Designing a minibinder for a hemerythrin domain-containing protein

The target is a bacterial hemerythrin domain-containing protein.

Target sequence: MSAPTIIEYLEADHVRLRALLDQATAGNALDREAYAAFRGGLLRHIAIEEKLLFPAVQGARDGLRIDRGHALRIDHAALTSLLVPTPDHALCAEIRALLRVHDAKEEDEDGVYAECRRWLSAAQLERLGAEAAGYRQVRMAKHYDGPNVHRTAEDALRSARRMKRKP

Starting binder sequence: MSISKEELDNVLRVIYFSGAESPEDGFENSGFLTKNLSPKEAEFLKNELIEFFSKHPDPTDEQVDKFIEEMLEKLEKLEKQ

The two are predicted to dock like this:
């Protein structure tokens, strides 16, 4: 029985993160401990993709980016910005909606994870899986609620789309 | 103080997670956190952050804390010039 691949790890992590967000929003009052676990977990998930998975695939492609890599980086930037303000139910609904669309881009039959599997060997996927499983907790900043923070997926995405496409 | 510790800590987080290929792009995405800085202060902070992440693409908590402390002091001095 082979060790889990990084793709299997990340797919399981999507399930775990959805469950944490559901737990955070299940009652009338937001479960702040469940939200904190969701927030830290989502940031760690993004780091694993941006620091481990995508660079390995890009290396296998002789430096060429994944076909939908720019779109995913826009999503990651928007999600990161939405994790800045203090949460409430409305913000969590915005995050959930963005994540649903984002995760589909990764998990669809013709999606980014399928592309990653095409470029990486089974051994590479398993080694990256072990690195992902051991990936450190990421630092979380305190929430910031200034007047210019993004509180909707639309605003966060609009802002993140200003990032330049990389060759 | 032209930027708070909380604002700067969040800038570093936004850059870490959205500037994987370019700290400059990450800084652009953090613009909603830096709107109160003068153009001079924003350019100074941008250059310092690019340098920091170039040296430390995966910085430790201690490296981040040290950067924040030093940067708050530098920006305060720059504001008073």
């Amino acid at each position: 029985m082979s060790a889990p691949t990084i793709i299997e790890y990340l797919e399981a992590d999507h399930v775990r993160l959805r469950a944490l967000l559901d737990q955070a929003t299940a009652g009338n009052a937001l479960d702040r401990e469940a939200y904190a676990a969701f927030r830290g977990g989502l940031l760690r998930h993004i780091a694993i993709e941006e620091k481990l998975l995508f660079p390995a695939v890009q290396g296998a492609r002789d430096g060429l980016r994944i076909d939908r890599g720019h779109a995913l980086r826009i999503d990651h930037a928007a999600l990161t910005s939405l994790l800045v303000p203090t949460p409430d139910h409305a913000l969590c609904a915005e995050i959930r909606a963005l994540l649903r669309v984002h995760d589909a881009k990764e998990e669809d039959e013709d999606g980014v994870y399928a592309e990653c599997r095409r470029w990486l060997s089974a051994a590479q996927l398993e080694r990256l899986g072990a690195e992902a499983a051991g990936y450190r907790q990421v630092r979380m900043a305190k929430h910031y609620d200034g007047p210019n923070v993004h509180r909707t997926a639309e605003d966060a995405l609009r802002s993140a789309r200003r990032m330049k496409r990389k060759p | 103080m032209s930027i708070s510790k909380e604002e700067l800590d969040n800038v570093l987080r936004v850059i870490y997670f959205s500037g994987a290929e370019s700290p400059e792009d990450g800084f652009e995405n953090s613009g909603f956190l830096t709107k109160n800085l003068s153009p001079k202060e924003a350019e100074f902070l941008k250059n310092e952050l690019i340098e920091f992440f170039s040296k430390h693409p995966d910085p430790t908590d201690e490296q981040v804390d040290k950067f924040i402390e030093e940067m708050l002091e530098k920006l305060e001095k720059l504001e008073k010039q």

All structures and changes in binding described here are computed predictions rather than experimental observations.

1. The first variant combines E6D and N10Y in the binder's helix 1 with D58Q in a loop. It ranks far worse than the starting design, which remains the reference, our best design so far. Originally, binder E6 lies against target K142, N10 touches target V84 and hydrogen-bonds to the K142 backbone, and D58 forms a salt bridge with target R136. The variant has no reliable placement on the target, so the damage cannot be traced to one replacement.

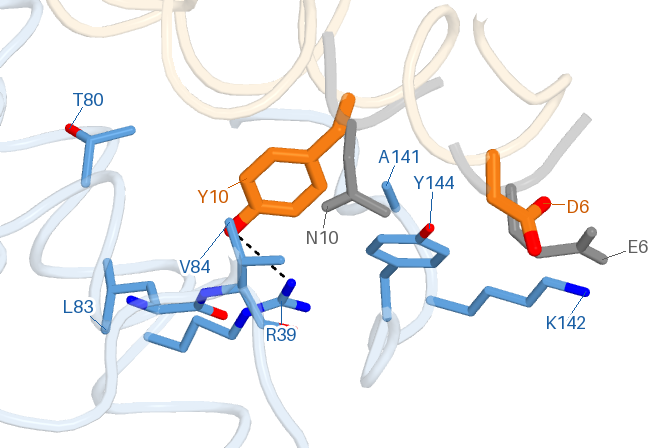
N10Y and E6D near target V84, K142 and Y144, with old side chains in gray, new ones in orange and target residues in blue. Only one of the repeated predictions is pictured each time, with dashes for its possible hydrogen bonds; the description keeps to bonds found in a majority of the models.

2. With the loop replacements S22A and D58G, plus D25L in helix 2, the modelled interface deteriorates sharply. The binder shifts, and position 22 loses its faint contact with target K166. L25 only grazes target M163, where aspartate rested, and G58 gives up the salt bridge to target R136. Removing two acids that face a basic surface may contribute, but their effects are not separated.

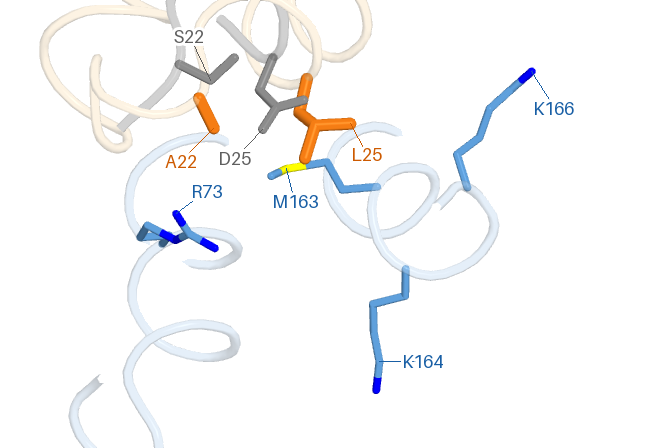
D25L and S22A, with target R73, M163, K164 and K166.

3. Next come N10F in helix 1, K35D in a loop and V64Y in helix 4. The variant ranks about the same and is not kept. It docks differently, however: binder F10 meets target A77, S81, H150, S159 and A160, position 35 moves from target N148 to R165, and Y64 lies on target Y144. A similar rank can conceal a very different interface.

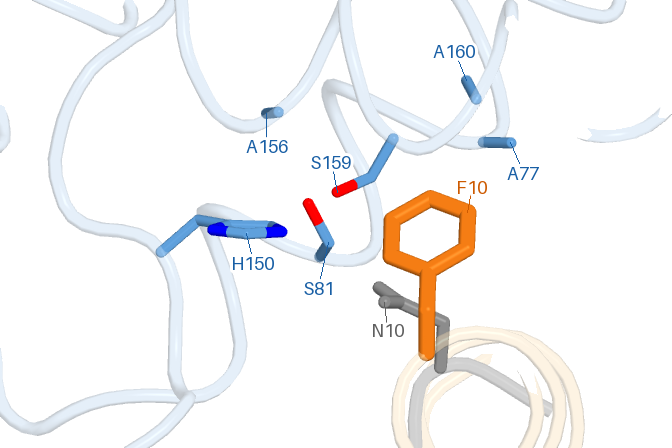
N10F near target A77, S81, H150 and S159, with the old binder superimposed on the new pose.

4. E7D in helix 1, F32V in helix 2 and P57A in a loop are together predicted to be very harmful. In the reference, binder F32 spreads across target S81, V84, N148, V149 and H150, E7 hydrogen-bonds to target Y144, and P57 hardly reaches the target. The shorter valine and aspartate may fall short of their partners, although the variant yields no dependable pose in which to check.

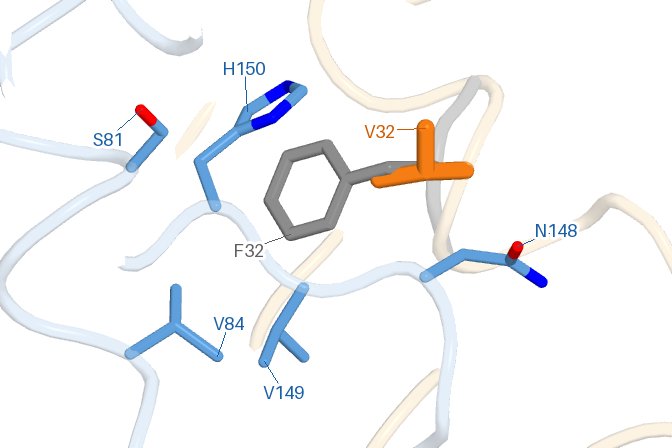
F32V beside target S81, V84, V149 and H150, with the variant overlaid on the reference pose.

5. On its own, D25E in helix 2 is predicted to be harmless, with no clear benefit. The longer acid exchanges contact with target M163 for salt bridges to R73 and K164. Elsewhere, binder D61 gains a salt bridge to target R139, while E6 leaves target K142. Exposed charge pairs compete with water, which may explain why they add so little. The reference stays.

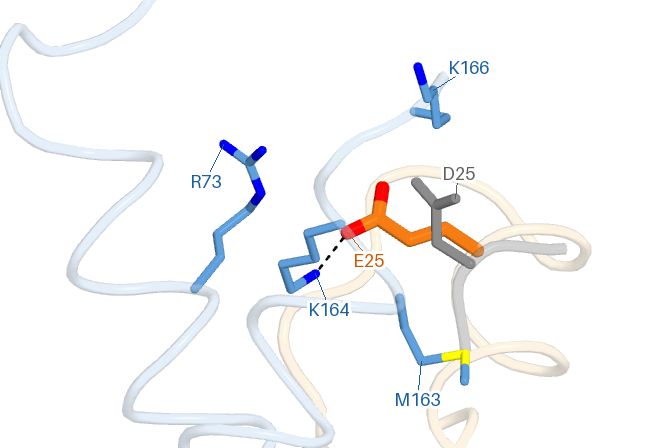
D25E among target R73, M163, K164 and K166.

6. A variant carrying E6N and F17L in helix 1 and L33F in helix 2 is predicted to bind much more weakly. Binder F17 covers a largely nonpolar target patch of L43, A47, T80 and V138, and leucine no longer reaches T80. Position 33 loses target Y144, and its neighbor F32 loses target V84 and V149. This poorer packing plausibly outweighs a new hydrogen bond from binder N6 to the backbone of target H143.

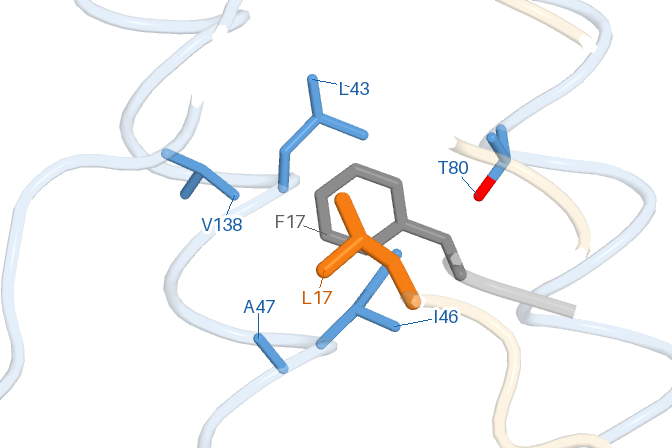
F17L against target L43, I46, A47, T80 and V138.

7. The single replacement F17A in helix 1 ranks far worse, and no convincing complex emerges. Alanine's methyl group cannot span the target surface from L43 and A47 to T80 and V138 as the ring does. Since nothing else changes, this is good evidence that binder F17 anchors the modelled interface.

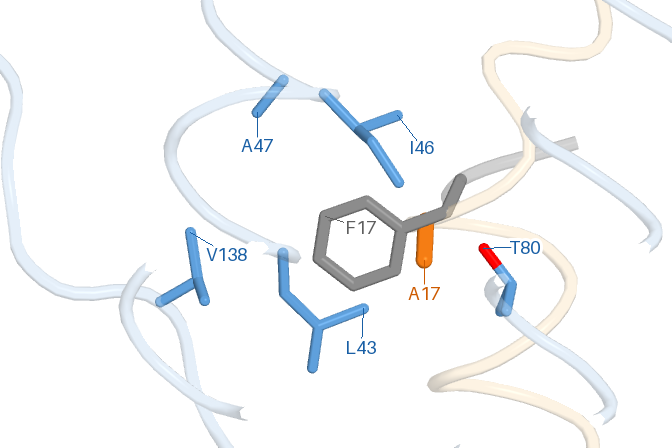
F17A near target L43, A47, T80 and V138, with the variant placed in the reference pose.

8. When E7Q and N10F in helix 1 join N29F in helix 2, the modelled interface improves, and this variant becomes the reference. Binder Q7 preserves the hydrogen bond to target Y144. F10 trades its hydrogen bond to the target backbone for packing against R39, V84 and the loop from A141 to Y144. Where binder N29 only brushed the surface, F29 covers target A77, S81, S159, A160 and M163, whose mostly small side chains seem to leave room for a ring. This variant alone cannot assign the credit.

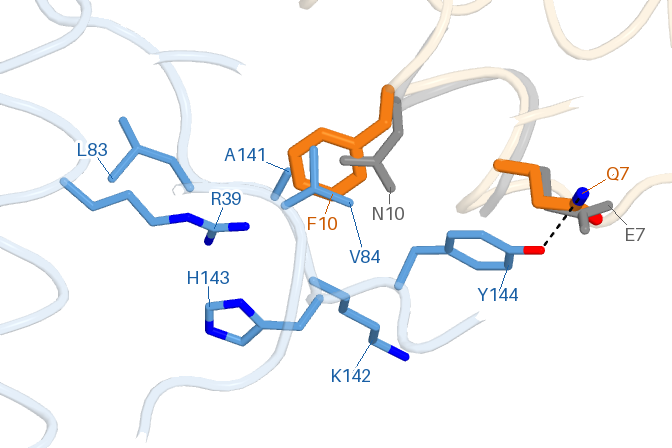
N10F and E7Q, with target R39, V84, K142 and Y144.

9. R13Q in helix 1, the reversal F29N in helix 2 and N36S in a loop together rank far worse. Binder N29 retains just a trace of contact with target A77. The hydrogen bond from position 13 moves from the backbone of target R139 to that of A141, and position 36 has no lasting contact before or after. Binder E21 also loses its salt bridge to target R73. That loss and the reduced packing at position 29 may both contribute, but neither is isolated.

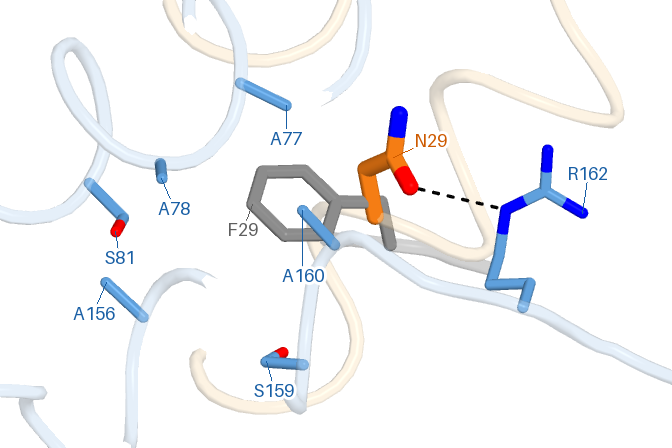
F29N facing target A77, S81, S159 and A160.

10. Combining Q7Y and Y16W in helix 1 with D61M in helix 4 is predicted to be strongly harmful. The binder settles into another pose, with position 7 moving from target Y144 to R162 and M163. W16 has no stable partner, whereas Y16 lay against target K51. M61 cannot keep aspartate's salt bridge to target R139 and instead meets Y144 and P147. The bulkier rings or the missing charge could have disfavored the earlier arrangement.

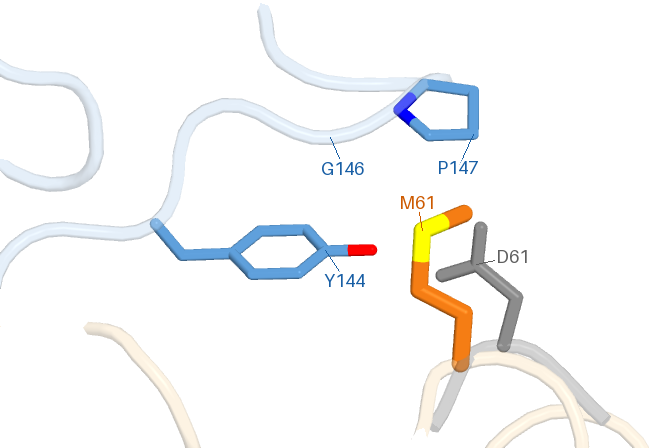
D61M by target Y144, G146 and P147, with the old binder aligned to the new pose.

11. With G19L in a loop, F32H in helix 2 and D65W in helix 4, the design is predicted to bind far more weakly. In the reference, the binder's G19 backbone hydrogen-bonds to target R73, F32 sits on target S81, V149 and H150, and D65 pairs with target R139. Crowding the loop, making the ring more polar and removing the acid are all possible causes, but the variant's pose is too uncertain to distinguish them.

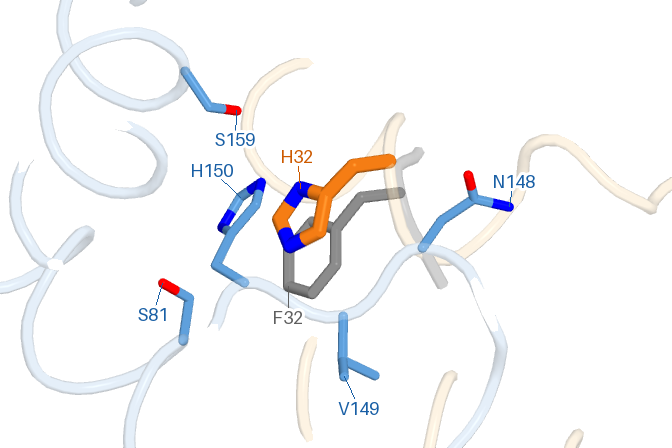
F32H near target S81, V149 and H150, with the variant superimposed on the reference pose.

12. F10N restores the original residue in helix 1. It ranks better and becomes the reference. Binder N10 gives up the ring's broad contacts, keeps target V84 and recovers the hydrogen bond to the K142 backbone, while binder V14 gains contact with target T80. A small polar side chain that satisfies the backbone appears to suit this site. The gain over the start now rests on E7Q and N29F, the only replacements left.

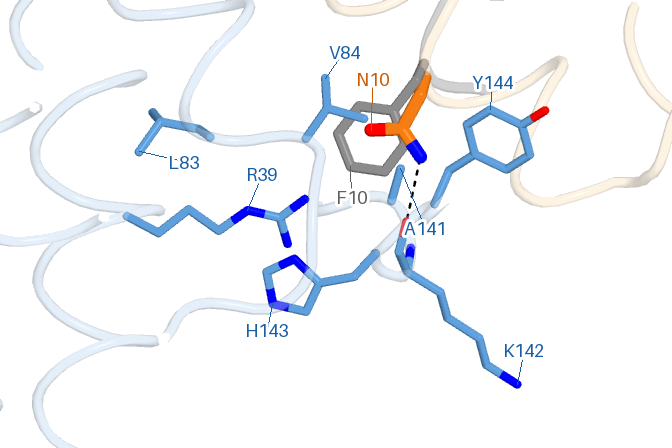
F10N beside target R39, V84, K142 and Y144.

13. Trimming helix 4 with V64A leaves the ranking essentially unchanged. Both valine and alanine only skim target R139, so there seems to be little packing to lose. The reference keeps its valine.

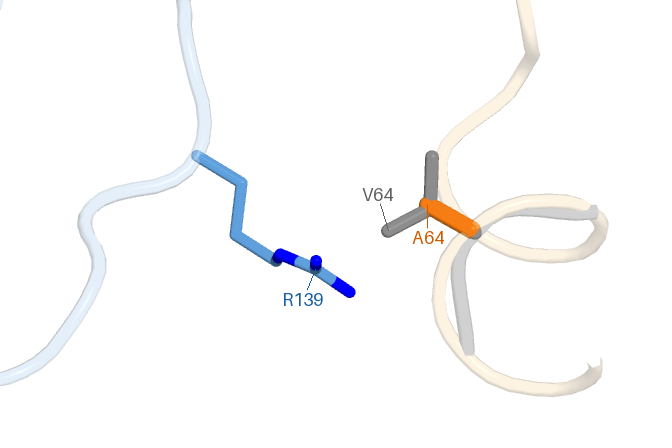
V64A next to target R139.

14. The loop replacements A20Y and E21D, with F32Q in helix 2, make the modelled interface deteriorate. Binder A20 scarcely reached target M163, and tyrosine finds no lasting partner. The shorter acid at position 21 pairs with target R65 instead of R73. Q32 retains target H150 but loses S81 and V149. This fits a preference for phenylalanine at position 32, though the loop changes may share the blame.

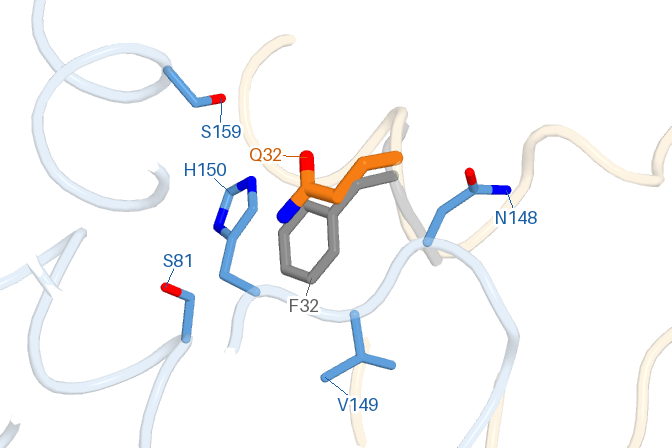
F32Q with target S81, N148, V149 and H150.

15. R13Q in helix 1, D25E in helix 2 and D58N in a loop are jointly predicted to be helpful, and all three enter the reference. Binder R13 held a positive charge close to target R139. Neutral Q13 presumably relieves that repulsion while touching target L43 and hydrogen-bonding to the A141 backbone. E25 turns a simple contact with target K164 into a salt bridge and reaches M163, while N58 surrenders the salt bridge to target R136. R13Q also appears in variant 9, so its companions evidently matter.

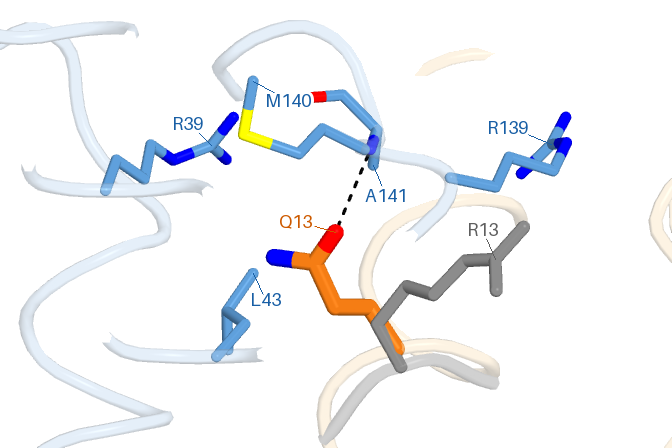
R13Q among target L43, R139, M140 and A141.

16. Reversing just the helix 2 replacement, E25D, gives a variant that ranks about the same. Binder D25 still touches target K164 but loses the salt bridge and the contact with M163. As in variant 5, either acid serves, which points to R13Q, D58N or both as the source of the preceding gain. The reference retains E25.

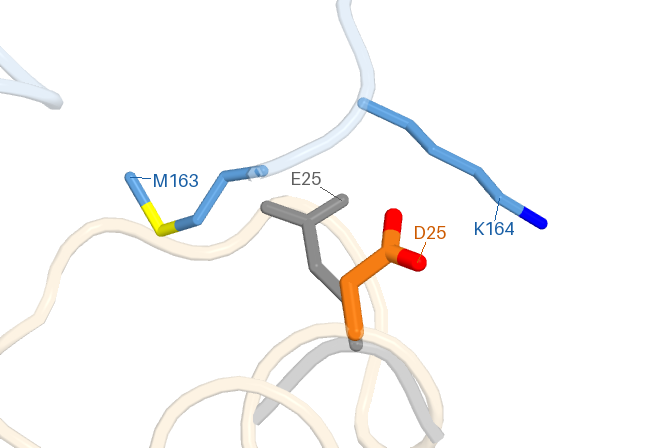
E25D alongside target M163 and K164.

17. F29D in helix 2, with N36S and N58D in loops, is predicted to be harmless but no improvement, so the reference stands. Binder D29 exchanges the ring's packing for a salt bridge to target K164, D58 regains its bridge to target R136, and S36 makes no sustained contact. The charge pairs may compensate for the missing ring, something neutral N29 could not offer in variant 9.

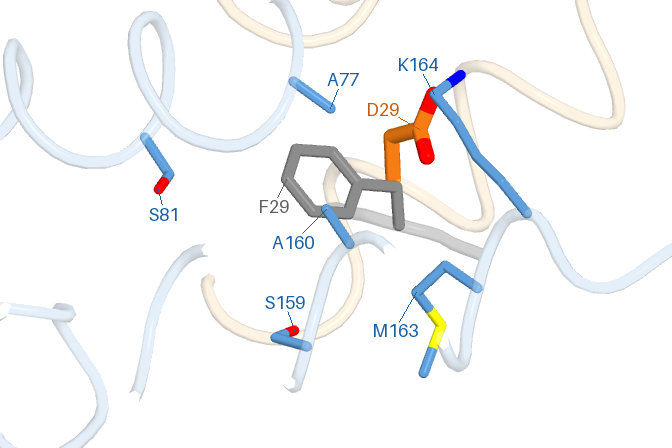
F29D near target A77, S81, M163 and K164.

The best design overall is variant 15. It carries E7Q, R13Q, D25E, N29F and D58N, ranks far better than the start and has a confidently predicted interface.

Final binder sequence: MSISKEQLDNVLQVIYFSGAESPEEGFEFSGFLTKNLSPKEAEFLKNELIEFFSKHPNPTDEQVDKFIEEMLEKLEKLEKQ

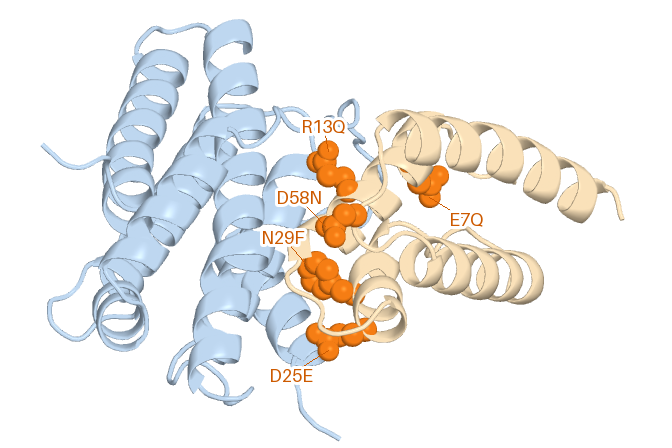
The whole final complex, with the target in pale blue, the binder in pale orange and side chains that differ from the start as orange spheres.

The predictions favor a binder with aromatic anchors surrounded by polar contacts. The clearest anchor is binder F17, on target L43, A47, T80 and V138. Binder F32, on target S81, V149 and H150, also looks worth keeping: every variant replacing it ranks lower, though each carries other changes. Binder F29 covers the target patch around A77 and A160 and helps in combination with Q7, but an aspartate reaching target K164 is tolerated in one combination.

Along the target loop from A141 to Y144, the predictions favor neutral amides that form hydrogen bonds: binder Q7, N10 and Q13, of which only N10 is supported by a single replacement. The best design also places acids opposite the target's basic residues, pairing binder D9 and D65 with target R139, D61 with target R136, and E21 with target R65 and R73. Binder position 25 accepts either acid, position 64 tolerates alanine, and position 58 need not be charged.

The changes to avoid are shrinking binder F17, putting a ring in place of N10 and, less certainly, replacing F32 or leaving a positive charge beside target R139. An extra salt bridge or a broader contact does not by itself make a design rank better against this target.